# Side-chain changes in a minibinder against a four helix bundle protein

An arginine, able both to form hydrogen bonds and to offer a long stem for packing, sat among leucines and isoleucines on the surface of the target, a four helix bundle protein from Candidatus Brocadiales. An 86-residue minibinder was modelled with its second helix across this surface.

Target sequence: MNDFRDLIVWQKAMGLFEDVVKDAEKFPNTEVSRIISNQVLRSVSSVSANIAEGYGRRKGKEYEQYLYISRGSANESIDWYEKLKRLNYIS

Starting binder sequence: MTLEEYKKAAAKALAALTKYEKILKKLKKADKAGKLPKSEITYKEAVFIDILLTLLPDYENYHKSHNISRDEVPPEAKKYLYGDDD

The predicted pose of the binder on its target:
């Protein structure tokens, strides 16, 4: 394995990002929807970004710390999807 | 944690990930057939990533604390820890 792009967790995070973008394109065309989309996209972007940053720090204590930060962003994204369900933006 | 305890924990975590991947495959097949909203698949993907990100720091911390070599990691777990480059 030569860089973070070979990591299954990063590949899954990038796929998640792409799927969230596709979901967001279907949200209502309202100001509230745009604010929500911005937050969801920021949250999901951070999942892959923190994996990549942590990997670049040589898989030490810092890698572990960045994986915890990435998990926080994944949990935030799940929280947003629970909200989107309640708002009927998604099923 | 002993090496054998580590291997047992890794096998248990891998079984959970494998089960969840099967669920995702089923959902993606249903989506391709037009039977499910894509956003449900997105939600399940996020949950899978959460599970994976829970396991990785614990295994990284264990490896450092116990000098577990990469060669001692179970092959199926290497996929999730280091990618497919065994």
């Amino acid at each position: 394995m030569n860089d973070f792009r070979d990591l299954i967790v990063w590949q899954k995070a990038m796929g998640l990002f792409e799927d969230v973008v596709k979901d967001a394109e279907k949200f209502p065309n309202t100001e509230v929807s745009r604010i929500i989309s911005n937050q969801v996209l920021r949250s999901v972007s951070s999942v892959s970004a923190n994996i990549a940053e942590g990997y670049g720090r040589r898989k030490g204590k810092e890698y572990e710390q960045y994986l915890y930060i990435s998990r926080g962003s994944a949990n935030e994204s799940i929280d947003w999807y629970e909200k989107l369900k309640r708002l009927n933006y998604i099923s | 944690m002993t090496l054998e305890e580590y291997k047992k924990a890794a096998a248990k975590a891998l079984a959970a990930l494998t089960k969840y991947e099967k669920i995702l495959k089923k959902l993606k097949k249903a989506d391709k057939a037009g039977k499910l909203p894509k956003s449900e698949i997105t939600y399940k993907e996020a949950v899978f990533i959460d599970i994976l990100l829970t396991l990785l720091p614990d295994y990284e911390n264990y490896h450092k604390s116990h000098n577990i070599s990469r060669d001692e990691v179970p092959p199926e777990a290497k996929k999730y820890l280091y990618g497919d480059d065994d």

All structures and binding effects were computed rather than measured, and may be mistaken. Each design was made from the baseline, the best binder up to that point, and compared with it.

## Y80V

With Y80V, predicted binding dropped. The binder's Y80, in helix 3, had only grazed target I8, and the valine variant could not be placed reliably. The ring may have supported the binder's own fold, but its slight contact did not explain the loss.

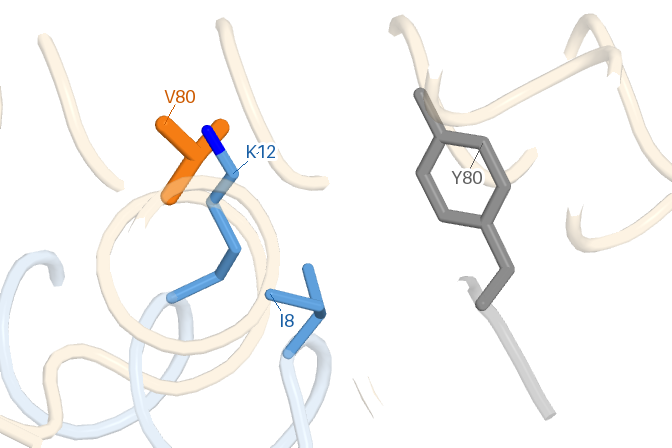
Y80V laid onto the earlier pose, with the old side chain gray, the new one orange, and target I8 and K12 blue. Throughout, dashed lines are the polar contacts of just the one model drawn; the text goes by what most predictions agree on, which may be fewer bonds.

## D58Y

After D58Y, the binder showed a gain in computed affinity. The aspartate in helix 2 had brushed target Y68, whereas the tyrosine made no lasting target contact. The benefit may have been indirect, since aspartate is poorly suited to the middle of a helix. D58Y was carried forward.

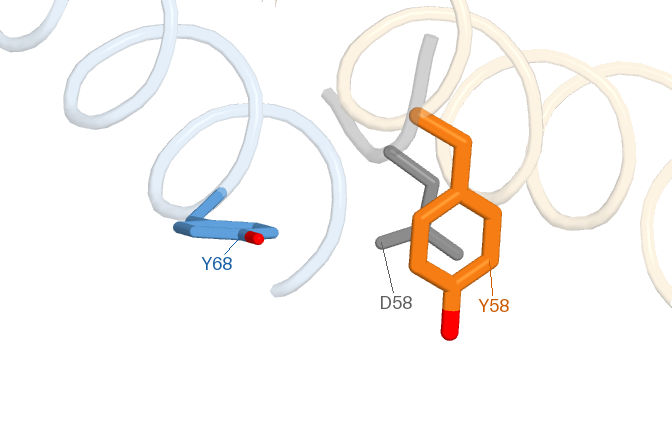
D58Y beside target Y68.

## P57S

Introducing P57S increased predicted affinity. Proline had rested against target E64, L67 and Y68, while serine only skimmed L67. Proline lacks the backbone NH needed for helical hydrogen bonding, so relieving helix 2 plausibly mattered more than the lost packing. P57S joined the baseline.

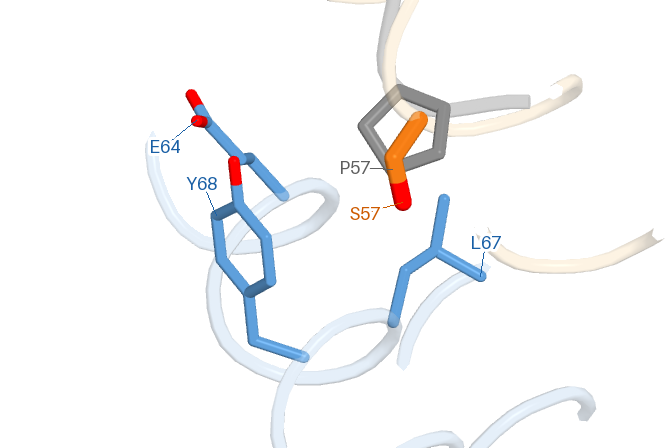
P57S with target E64, L67 and Y68.

## F48K

Modelled binding fell with F48K. The phenylalanine in helix 2 had lain against target K12, and lysine replaced that packing with a meeting of positive charges. The binder's K28 also came near K12, among other shifts. Lost packing and repulsion were both likely costs, and F48 stayed.

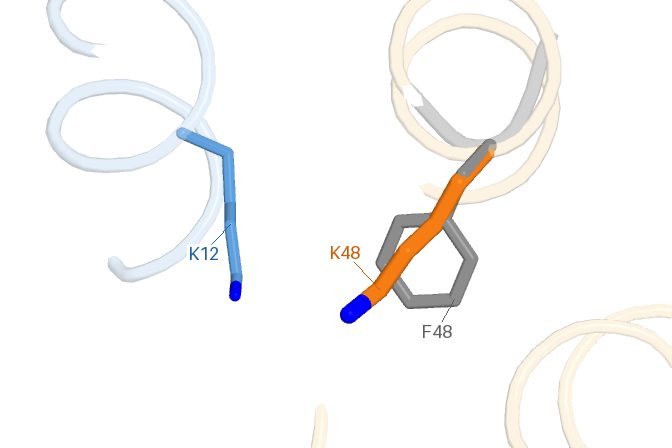
F48K next to target K12.

## E45D

After E45D, the binder showed a large loss in predicted affinity. Either acid at this helix 2 position lay near the like charge of target D19. Elsewhere, binder T42 lost target V20, although other contacts formed. Aspartate's weaker helix preference may have contributed, but the contacts did not account for so large a loss.

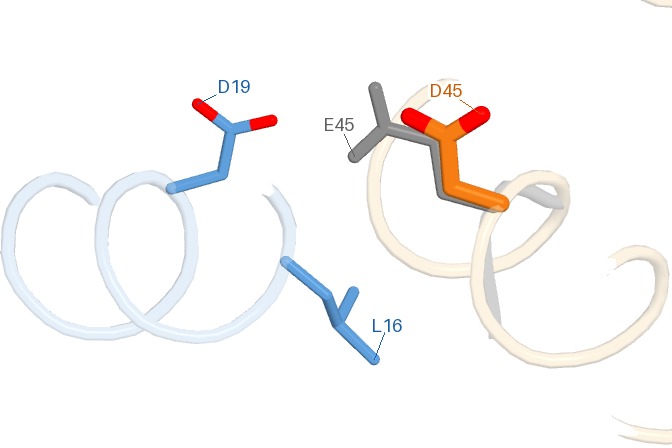
E45D with target L16 and D19.

## L53I

Introducing L53I left computed affinity about unchanged. From the middle of helix 2, leucine had nestled among target V9, I51, S70 and R71; isoleucine exchanged V9 for L67 and kept the rest. The site apparently accepted either shape of an equally sized hydrophobic residue. The baseline kept L53.

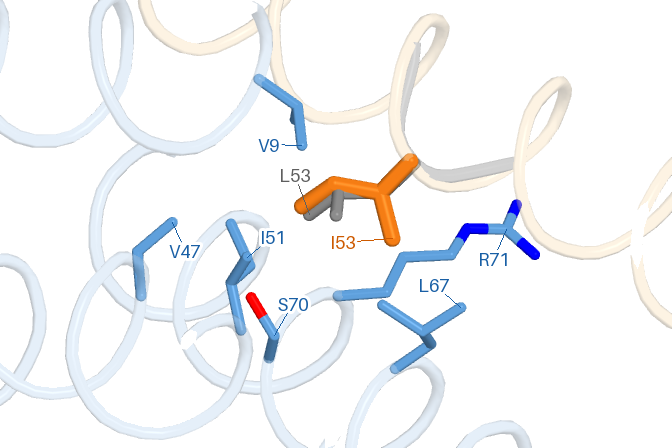
L53I among target V9, V47, I51, L67, S70 and R71.

## A46L+L52K

Given A46L+L52K, predicted binding dropped steeply. The binder's small A46 had fitted against target L16 and I78, and leucine reached S77 and Y81 as well, while binder P37, V47 and F48 lost contacts. Lysine at 52 still met target V9 but brought a charge to that nonpolar partner. Crowding, the charge or both could have been responsible.

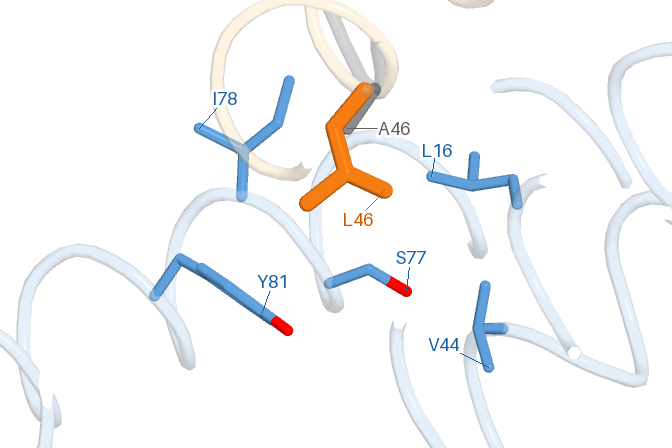
A46L among target L16, V44, S77, I78 and Y81.

## N61S

After N61S, computed affinity was on a par with the baseline. Asparagine, late in helix 2, had hydrogen-bonded to target E64, which serine scarcely reached. That bond seemed to be worth little, as is common where water competes for polar groups. The change was not kept.

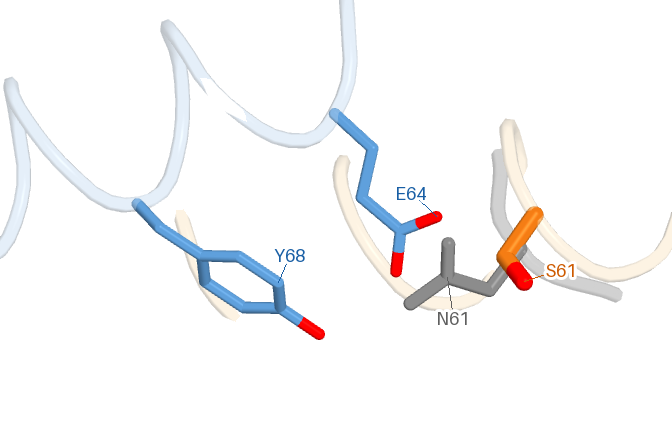
N61S near target E64 and Y68.

## S57V

Introducing S57V made little difference to predicted affinity. Where serine had just grazed target L67, valine restored the packing on E64, L67 and Y68 once made by proline. This supported the inference that the earlier gain came from removing proline, with packing here counting for little. S57 remained.

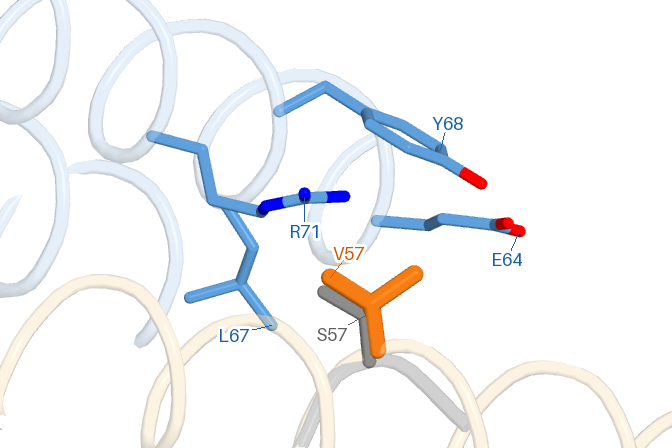
S57V with target E64, L67, Y68 and R71.

## S39Y

Modelled binding stayed level with S39Y. Near the start of helix 2, serine had touched target I90, and tyrosine added D23, K26, Y81 and Y89. The cost of stripping water from charged groups may have offset the broader contact. The baseline kept serine.

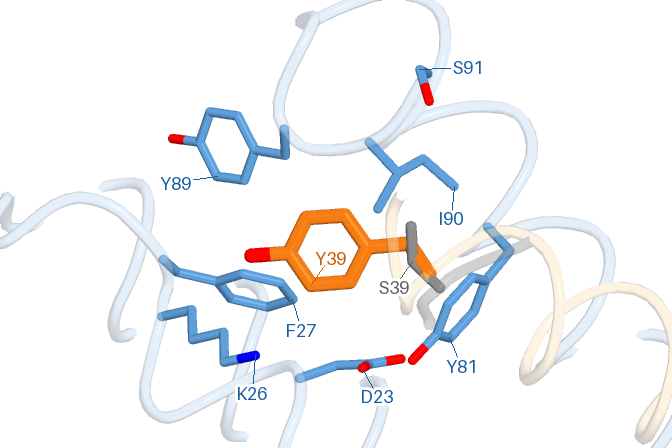
S39Y amid target residues including D23, K26, Y81, Y89 and I90.

## L52I+L55F

After L52I+L55F, the binder showed a gain in predicted affinity. Isoleucine at 52 kept target V9 and added K12, while neither residue at 55 held a steady target contact. Along helix 2, binder I49 gained target A13, S57 gained Y68, and L56 moved from L67 to V9, although D50 lost its salt bridge to R71. The helix may have settled more snugly, but neither change could be credited alone. Both entered the baseline.

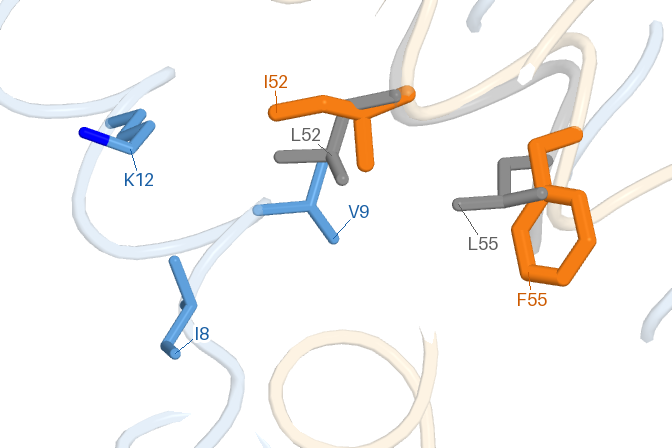
L52I+L55F with target I8, V9 and K12.

## F48Q

Introducing F48Q greatly decreased computed affinity. The binder gave up the ring that had lain on target K12, and no dependable pose emerged. Because glutamine is neutral, repulsion alone could not explain this position's sensitivity; the large nonpolar ring itself probably mattered.

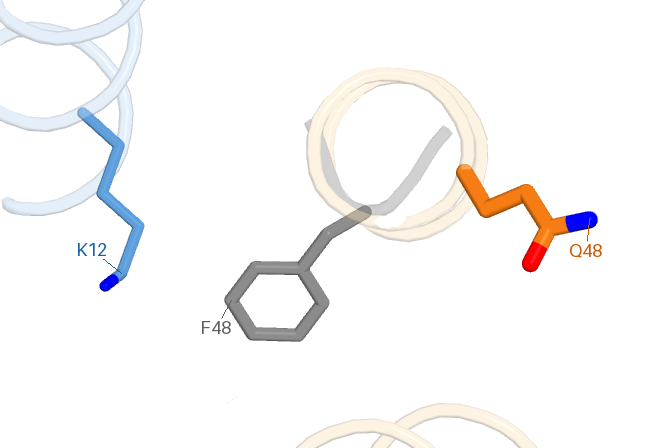
F48Q laid onto the earlier pose beside target K12.

## N61K

With N61K, predicted binding declined. Lysine still touched target E64 but lost asparagine's hydrogen bond and formed no salt bridge, despite its opposite charge. Binder T54 also lost its hydrogen bond to target R71. Since serine had been tolerated at 61, this wider disturbance was perhaps the greater cost.

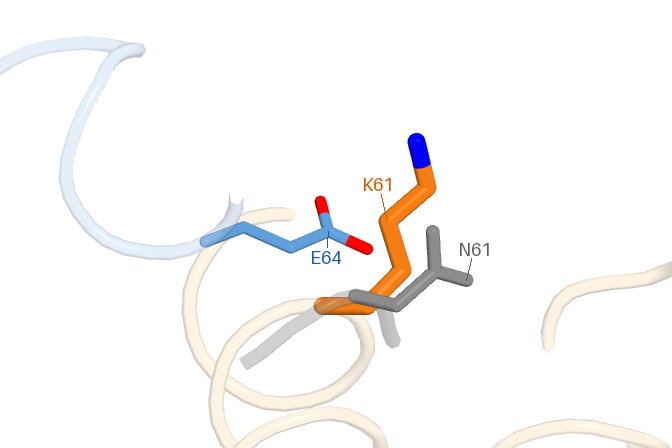
N61K beside target E64.

## E60H+K79W

After E60H+K79W, the binder showed a loss in modelled affinity. In helix 2, histidine kept glutamate's contacts with target Y63 and L67 but not E64. In helix 3, tryptophan met target I8 just as lysine had, finding no new partner for its bulk. The loss could not be assigned to either change, and both were discarded.

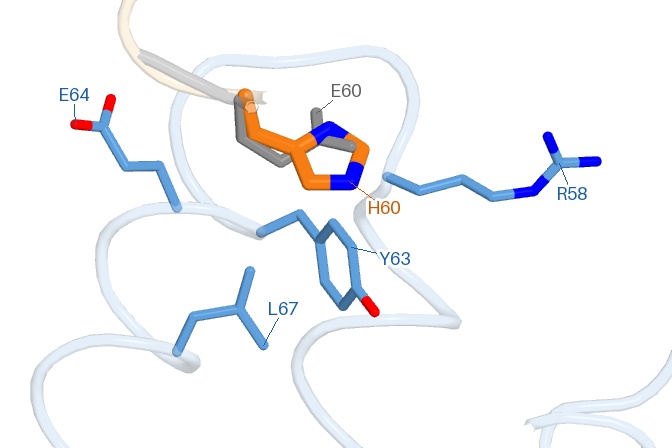
E60H with target R58, Y63, E64 and L67.

## L53P

Introducing L53P sharply decreased predicted affinity. Leucine had filled the space among target V9, I51, S70 and R71, and the proline variant had no trustworthy placement. Proline probably both removed that packing and distorted the centre of helix 2.

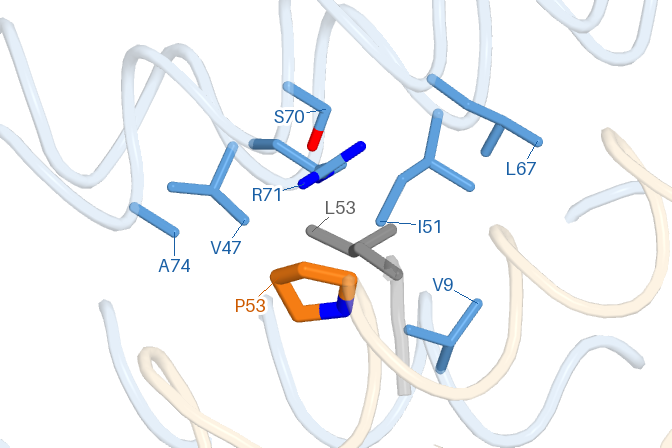
L53P laid onto the earlier pose, near target residues including V9, I51, S70 and R71.

## K38H

Computed binding held steady with K38H. At the start of helix 2, lysine had made glancing contact with target D23, whereas histidine hydrogen-bonded to D19 and leaned on K22. As at position 39, extra contacts on this edge seemed to add little. K38 was retained.

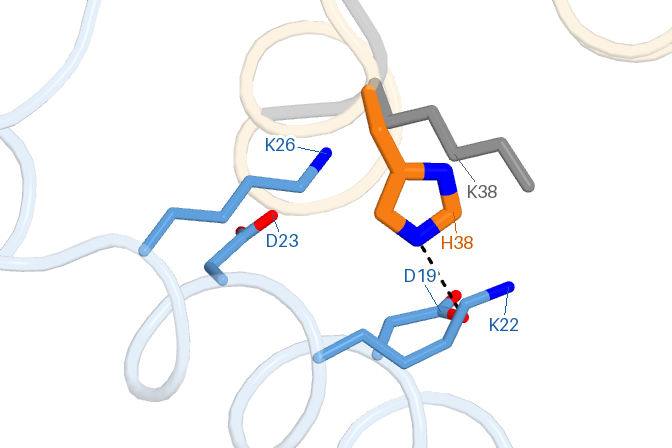
K38H with target D19, K22, D23 and K26.

## P37S+F48K

After P37S+F48K, the binder showed a large loss in expected affinity. In the loop before helix 2, serine replaced proline's packing on target S91 with a hydrogen bond. Lysine at 48 touched target K12 but again brought like charges together. F48K was the likely liability given its earlier result, though the steeper fall could have reflected P37S or the altered baseline.

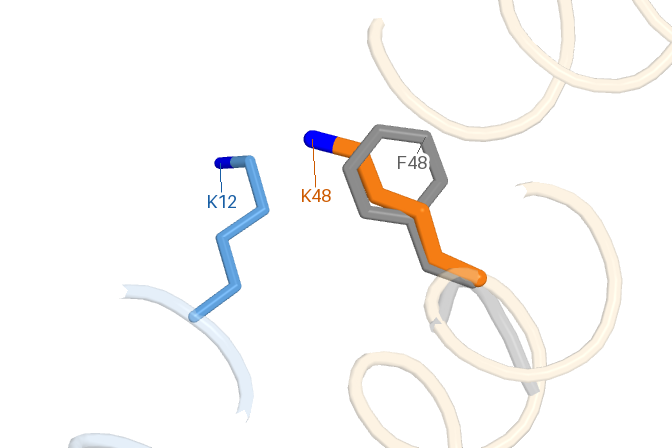
F48K beside target K12.

## A46E

Introducing A46E greatly reduced predicted affinity. Alanine in helix 2 had sat against target L16 and I78, and the variant's position on the target was uncertain. A larger, charged side chain would presumably be hard to bury against these nonpolar residues.

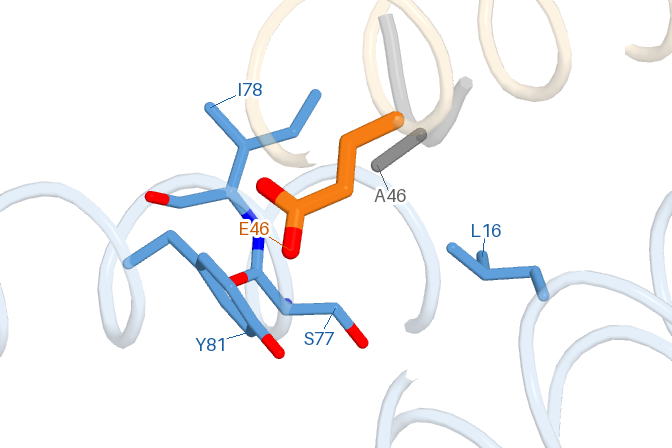
A46E laid onto the earlier pose, with target L16, S77, I78 and Y81.

## L53R

Given L53R, modelled binding fell far below the baseline, and no reliable pose was found. Arginine would have put a long, positive side chain where leucine had met target V9 and I51, close to the equally positive R71. Both size and charge probably counted against it.

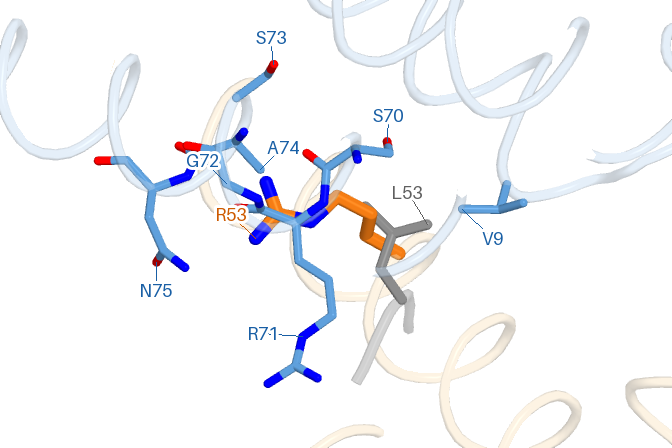
L53R laid onto the earlier pose, near target residues including V9, S70, R71 and A74.

## The design carrying L52I+L55F+P57S+D58Y

The best design overall carried L52I+L55F+P57S+D58Y. It was predicted to bind far better than the starting binder, and its interface was modelled with confidence.

Final binder sequence: MTLEEYKKAAAKALAALTKYEKILKKLKKADKAGKLPKSEITYKEAVFIDIILTFLSYYENYHKSHNISRDEVPPEAKKYLYGDDD

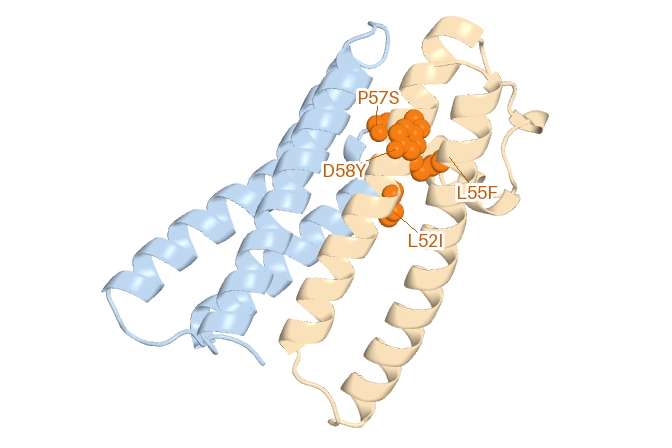
The final complex, with the target pale blue, the binder pale orange, and side chains that differ from the start as orange spheres.

For this target, the predictions favored an uninterrupted helix with a closely fitted nonpolar face. On the binder, that meant a small residue at 46 against target L16 and I78, phenylalanine at 48 against K12, and leucine or isoleucine at 53 against I51, S70 and R71. Binder I49 and I52 extended this face, the latter favored together with F55. Binder T42, Y43, D50 and T54 hydrogen-bonded to target D23, E82, N75 and R71 respectively, although these positions were never varied.

The predictions also favored keeping binder E45 and Y80, with tyrosine at 58 and serine or valine at 57. They disfavored proline at 53 or 57, aspartate at 45 or 58, glutamate at 46, and positive charge at 48, 53 or 61. Added contacts at the edge of the site brought no predicted gain by themselves.